# Side-chain recognition between a minibinder and a DUF982 protein

The target is a DUF982 domain-containing protein from Neorhizobium.

Target sequence: MPWKRVPAYIAGVQWGTPVAVRIGYGSPKMIENAADGLEFLERRWPPERDKQYQAAKQACEGALFHSRSSSVAREAFIAAAIEAYVLA

Starting binder sequence: NKLKKKIIKFLGAKSKKEVKEAEKFLKTIGKTALKVIEKKAKKAKKKGKSEKKVIKKAGRALNPNFRAFLKSNQ

Folding the sequences together gives this model.
């Protein structure tokens, strides 16, 4: 039922150590959970979206829906960020 | 491991304590991230380009995250 859907941010488990990323110029953004990670992947990621990008989306989605651990999502996000050169 | 040592060289670890913390930090980023760096370096070598430059770029990119790791462990 749509009215019982928990917002993705509230459902997400916080990462123990944030991941610093940056796109373009400015201050790095600290990504602290799978929900924020997924938003960044979908809205801010560079156009070349290769293997690690796809894996990170799946892992962050899995963590949001409790089918995968938050640590798996964090590791996948970091690998994608290295692949795309978006680490701050 | 040889790749980890090369990455640590470019993380900006200045002391023996910071080198040990850098090793812990690299464990937190996971094996897949290290394999991505290694693959990028091998691809550069096959194209006649510098492996060292690729590893240096990865280490420099990781430096702000390493500093955040050090701060979180205070």
């Amino acid at each position: 039922m749509p009215w019982k859907r928990v917002p993705a941010y509230i459902a997400g488990v916080q990462w123990g150590t944030p991941v610093a990323v940056r796109i373009g110029y400015g201050s790095p953004k600290m990504i602290e959970n799978a929900a924020d990670g997924l938003e960044f992947l979908e809205r801010r990621w560079p156009p070349e979206r290769d293997k690690q990008y796809q894996a990170a989306k799946q892992a962050c989605e899995g963590a949001l829906f409790h089918s995968r651990s938050s640590s798996v999502a964090r590791e996948a996000f970091i690998a994608a960020a290295i692949e795309a050169y978006v680490l701050a | 491991n040889k790749l980890k040592k090369k990455i640590i060289k470019f993380l900006g670890a200045k002391s023996k304590k910071e080198v040990k913390e850098a090793e812990k930090f690299l464990k937190t980023i996971g094996k897949t991230a290290l394999k991505v760096i290694e693959k990028k370096a091998k691809k550069a070598k096959k194209k006649g380009k510098s492996e060292k430059k690729v590893i240096k770029k990865a280490g420099r990119a990781l430096n702000p995250n390493f500093r955040a790791f050090l701060k979180s462990n205070q």

Nothing here is measured: every structure and every effect on binding is a model's prediction.

## 1. A33V

The A33V candidate is predicted to bind far worse than the starting design. Binder A33, in helix 3, rests against target A79, and with valine no reliable bound arrangement emerges. A side chain that branches so near the backbone may fit poorly between these helices.

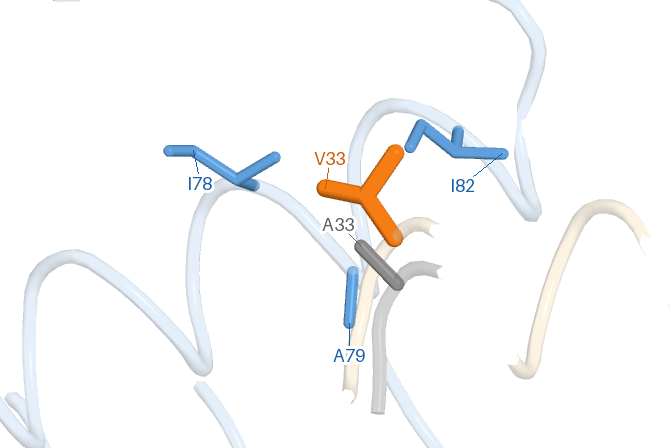
A33V overlaid on the earlier pose beside target I78, A79 and I82, with the old side chain gray, the new one orange and target residues blue. Throughout, dashed lines are the polar contacts of just the one model drawn; the text follows the consensus of the predictions, so the two can differ.

## 2. T28D

Relative to the starting design, T28D strengthens the predicted association. The threonine, in binder helix 2, hydrogen-bonds to target R74 through its backbone. Aspartate instead forms a salt bridge with that arginine, a plausible source of the gain. This candidate becomes the current lead.

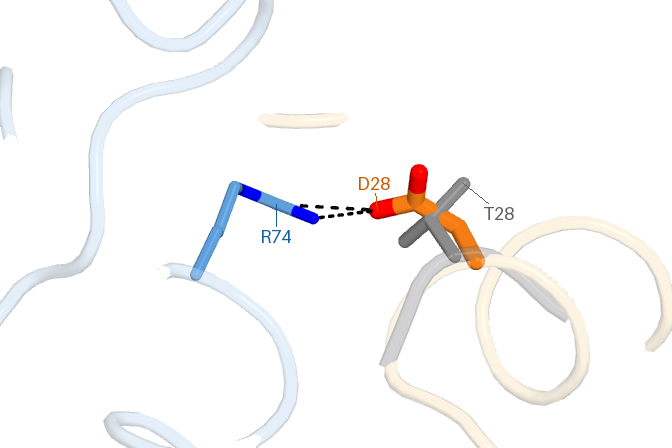
T28D beside target R74.

## 3. L62Y

The computed affinity of the L62Y candidate comes out far behind the current lead. Leucine in binder helix 4 lies against target L87, whereas tyrosine finds no lasting partner. The binder shifts: its A61 reaches target A88, but its P64 and N65 lose hold of target A88 and A20, respectively. The ring may be too bulky here.

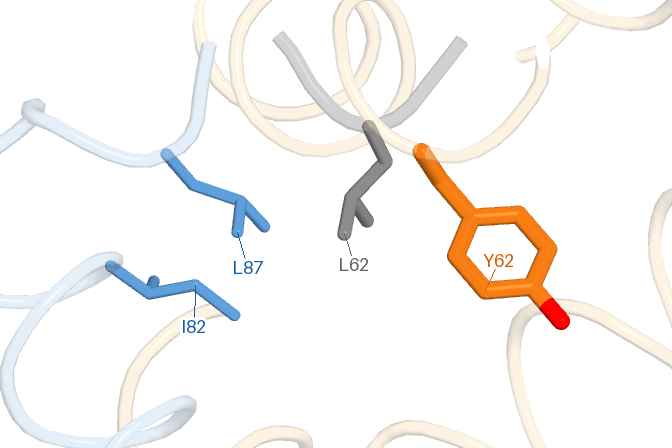
L62Y with target I82 and L87.

## 4. A58I

A58I seems to help binding in the model. Alanine at this helix 4 position makes no sustained contact, while isoleucine reaches target I82 and Y85, probably burying more nonpolar surface. Binder S72 also settles against target T17. The swap joins T28D in the current lead.

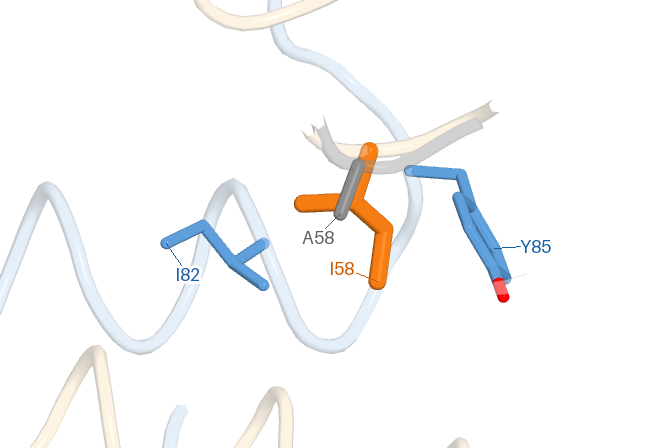
A58I with target I82 and Y85.

## 5. D28S

In the presence of D28S, predicted binding appears essentially unaffected. Serine gives up the salt bridge and only grazes target R74 and E75, while binder A33 moves closer to target A79. The charge pair is evidently dispensable, so it may not fully explain aspartate's advantage over threonine. The current lead keeps D28.

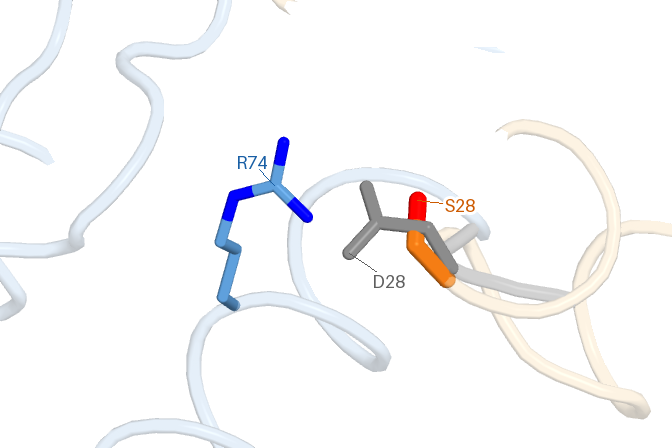
D28S beside target R74.

## 6. A33Q+L62I+N65Q

Following A33Q+L62I+N65Q, predicted binding is greatly reduced. In the current lead, binder A33 skims target I78, A79 and I82, binder L62 meets target L87, and binder N65 hydrogen-bonds to the backbone of target A20. The candidate has no dependable docking geometry, and the swaps' effects cannot be separated.

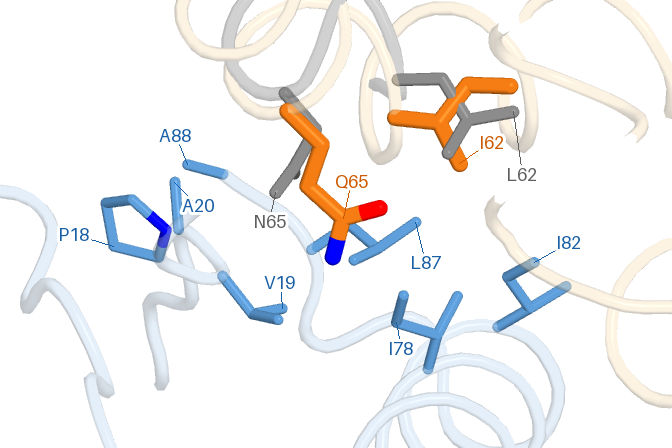
N65Q and L62I overlaid on the earlier pose, near target V19, A20, I82 and L87.

## 7. A33P+K40L+N65H

The A33P+K40L+N65H candidate is expected to bind about as well as the current lead. Proline nestles against target E75, I78 and A79. Leucine, in binder helix 3, trades lysine's hydrogen bond to the target E83 backbone for nonpolar contact with I82. Histidine keeps the bond to target A20 and adds contact with V19 and L87.

Binder K31 and T32 gain hydrogen bonds to target E75, but binder P64 and S72 lose their contacts. Gains and losses may cancel, and the swaps are not retained.

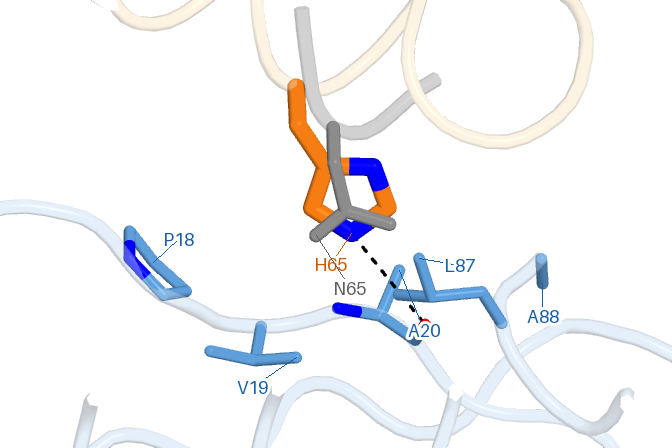
N65H with target V19, A20 and L87.

## 8. K40W+L62F+F69L

Relative to the current lead, K40W+L62F+F69L sharply weakens the predicted association. Tryptophan leaves target E83 and Y85 to touch I82 and bond to its backbone. Phenylalanine 62 extends from target L87 to V19 and I82, while leucine 69, in helix 4, loses a faint contact with target T17. Binder P64 and N65 both disengage, as they do with L62Y, though no single swap can be blamed.

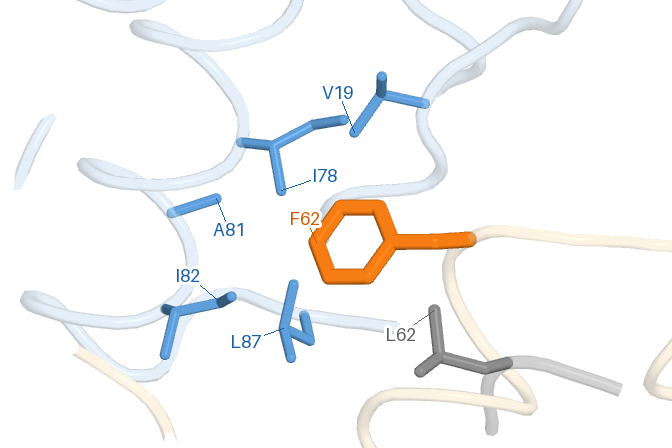
L62F near target V19, I82 and L87, with the old binder overlaid on the new pose.

## 9. A33V

The computed affinity of A33V, now made in the current lead, comes out far behind. Valine touches target E75, I78 and A79 more fully than alanine, and binder K31 and T32 bond to E75. However, binder T32, V36 and S72 lose contact with target A79, E83 and T17, respectively. Valine's local fit may come at the expense of how the rest of the binder sits.

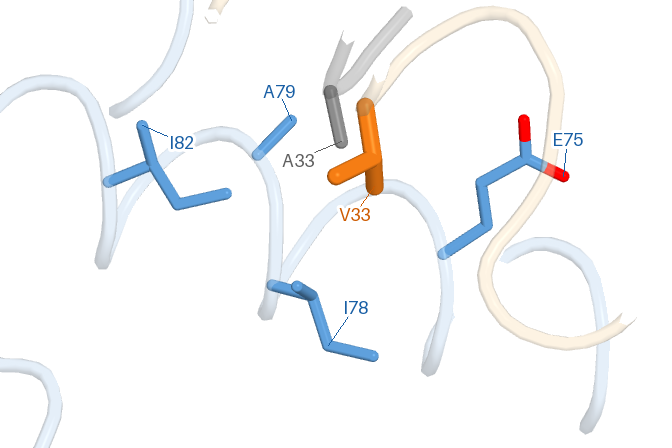
A33V with target E75, I78, A79 and I82.

## 10. A33V+L62E+S72T

A33V+L62E+S72T seems to hurt modelled binding severely. No trustworthy complex is found, so the fate of binder L62's contact with target L87 and binder S72's hydrogen bond to target T17 is unclear. Glutamate is an unlikely partner for a nonpolar patch, but A33V alone could account for the result.

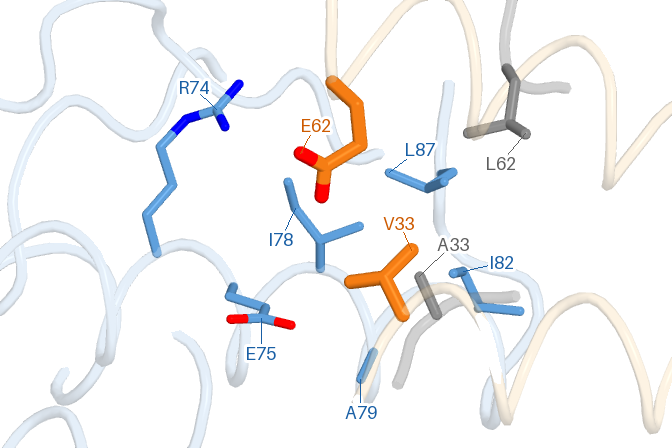
A33V and L62E near target I78, A79, I82 and L87.

## 11. A68S

In the presence of A68S, predicted binding appears diminished. The alanine, in binder helix 4, brushes target T17, P18 and M30. Serine keeps none of these contacts, and binder S72 no longer rests against T17. A hydroxyl may suit this largely nonpolar spot less well, or serine may loosen the helix.

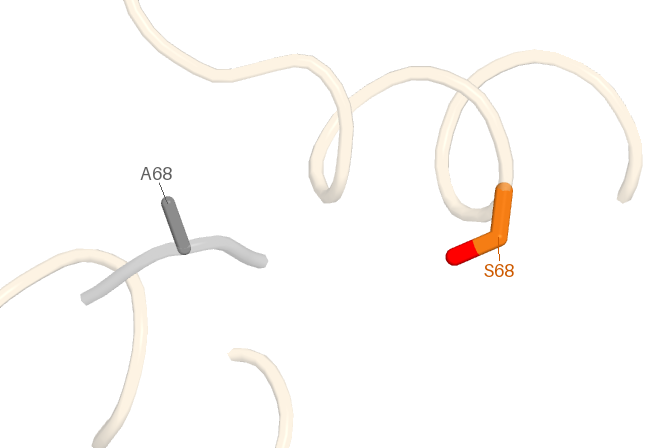
A68S, with the old binder overlaid on the new pose.

## 12. A61Y

Following A61Y, predicted binding is reduced. Alanine in helix 4 lies at the fringe of target L87 and A88, and tyrosine presses against target Y85 and L87. Binder A33 gains contact with target A79, but binder I58 loses target I82 and binder S72 loses target T17. The ring seems to displace more useful contacts than it supplies.

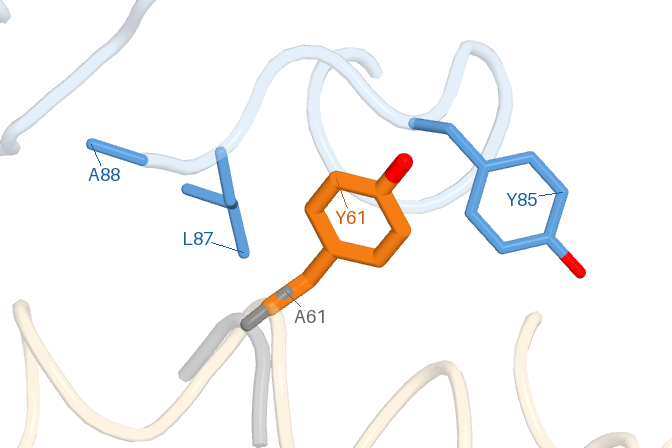
A61Y with target Y85, L87 and A88.

## 13. D28L+A33F+N65Q

The D28L+A33F+N65Q candidate is predicted to bind far worse than the current lead. The swaps remove the charge facing target R74, place a large ring by target A79 and lengthen the amide that bonds to target A20. With no credible bound structure, their contributions remain unresolved.

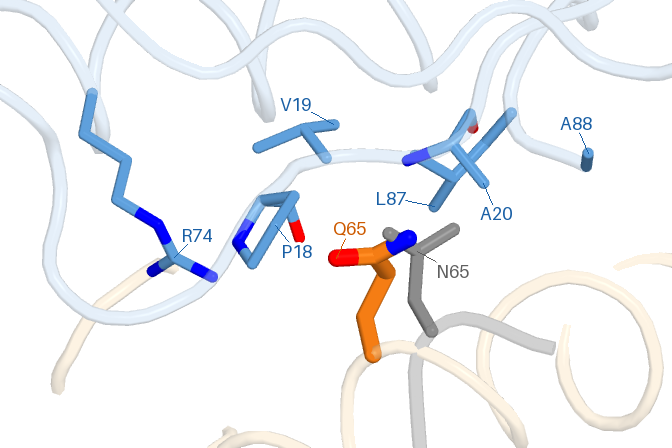
N65Q near target V19, A20, L87 and A88.

## 14. K40L

Relative to the current lead, K40L leaves the predicted association about the same. Lysine bonds to the backbone of target E83 and lies along E83 and Y85, whereas leucine touches target I82 and Y85. Hydrophobic contact apparently makes up for the lost bond. K40 stays.

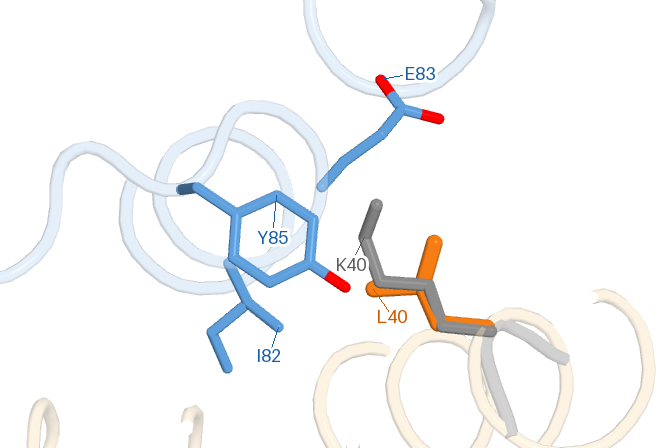
K40L with target I82, E83 and Y85.

## 15. F69Q

The computed affinity of the F69Q candidate comes out far behind. Phenylalanine only skims target T17, and glutamine has no lasting contact. Elsewhere, binder K40 and L62 gain target I82 and binder A61 gains target L87, while binder K40 and I58 both lose target Y85, and K40 also leaves E83. Such distant changes suggest that the ring helps position the binder's helices.

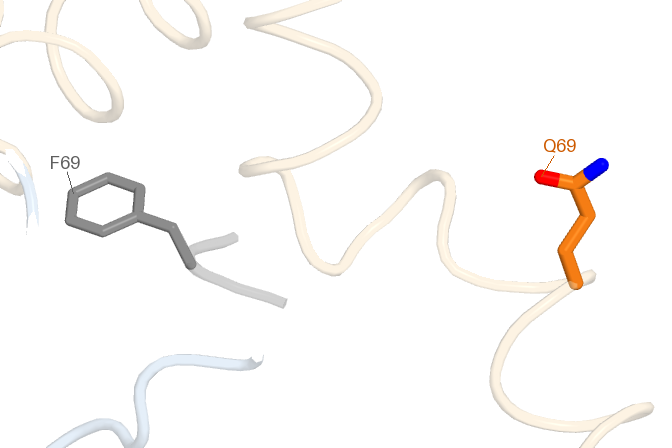
F69Q, with the old binder overlaid on the new pose.

## 16. F69L

F69L seems to hurt predicted binding badly. Leucine grazes target T17 just as phenylalanine does, and only binder S72's close contact with T17 is lost. The contacts do not explain so large a drop, but nonpolar character alone appears insufficient here.

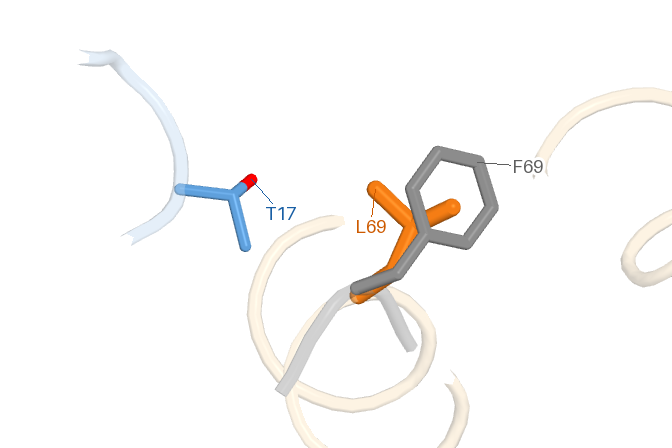
F69L beside target T17.

## 17. E23A+L62A+P64L

In the presence of E23A+L62A+P64L, predicted binding appears enhanced. Binder position 23, in helix 2, has no sustained target contact before or after. Alanine 62 retains only a light touch on target L87 and A88. Leucine 64 spans target A20, P28 and A88, where proline meets only A88.

Binder N65 adds contact with target L87 and hydrogen bonds to the A88 backbone, including one from its own backbone. Less bulk at 62 and more reach at 64 may seat helix 4 better, although no swap is tested alone. All three are retained.

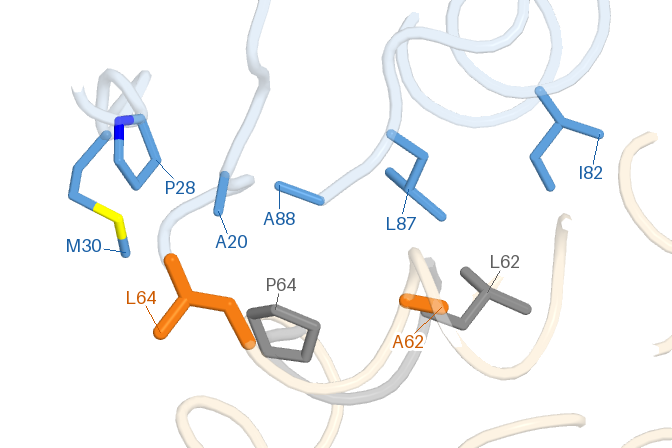
P64L and L62A with target A20, P28, L87 and A88.

## The resulting design

The best design carries E23A+T28D+A58I+L62A+P64L. It is predicted to bind far better than the starting design, and its interface is modelled with confidence.

Final binder sequence: NKLKKKIIKFLGAKSKKEVKEAAKFLKDIGKTALKVIEKKAKKAKKKGKSEKKVIKKIGRAANLNFRAFLKSNQ

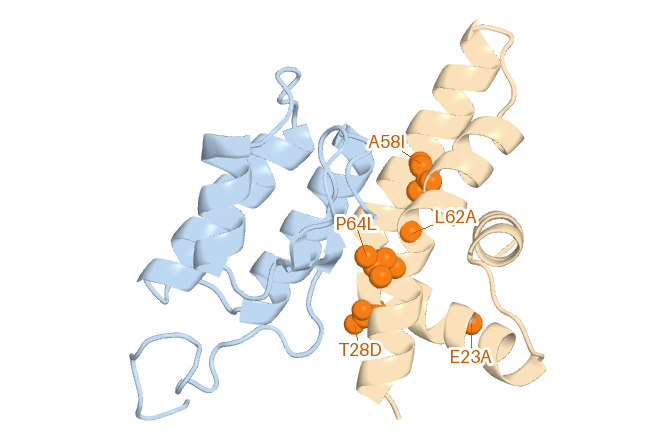
The final complex, with the target pale blue, the binder pale orange and side chains that differ from the start as orange spheres.

## What this target wants from a binder

The predictions favor nonpolar coverage of target I78, A79, I82 and Y85. Binder I29, T32, A33, V36, I37 and I58 supply it, with K57 alongside Y85. Binder position 40 accepts lysine or leucine. Opposite target R74, aspartate at binder 28 is preferred to threonine, though serine does about as well.

Near the target's C terminus, the favored combination is a small binder residue at 62, leucine at 64 and a side chain at 65 that hydrogen-bonds to the target backbone, as asparagine does at A20 and A88. Binder S72 adds a bond to target T17.

The predictions also favor keeping binder position 33 compact, with alanine or possibly proline, and preserving binder A68 and F69 despite their slight target contact. They argue against valine at 33, tyrosine at 61 or 62, serine at 68, and leucine or glutamine at 69. Added bulk appears useful where it reaches new target surface without dislodging its neighbors.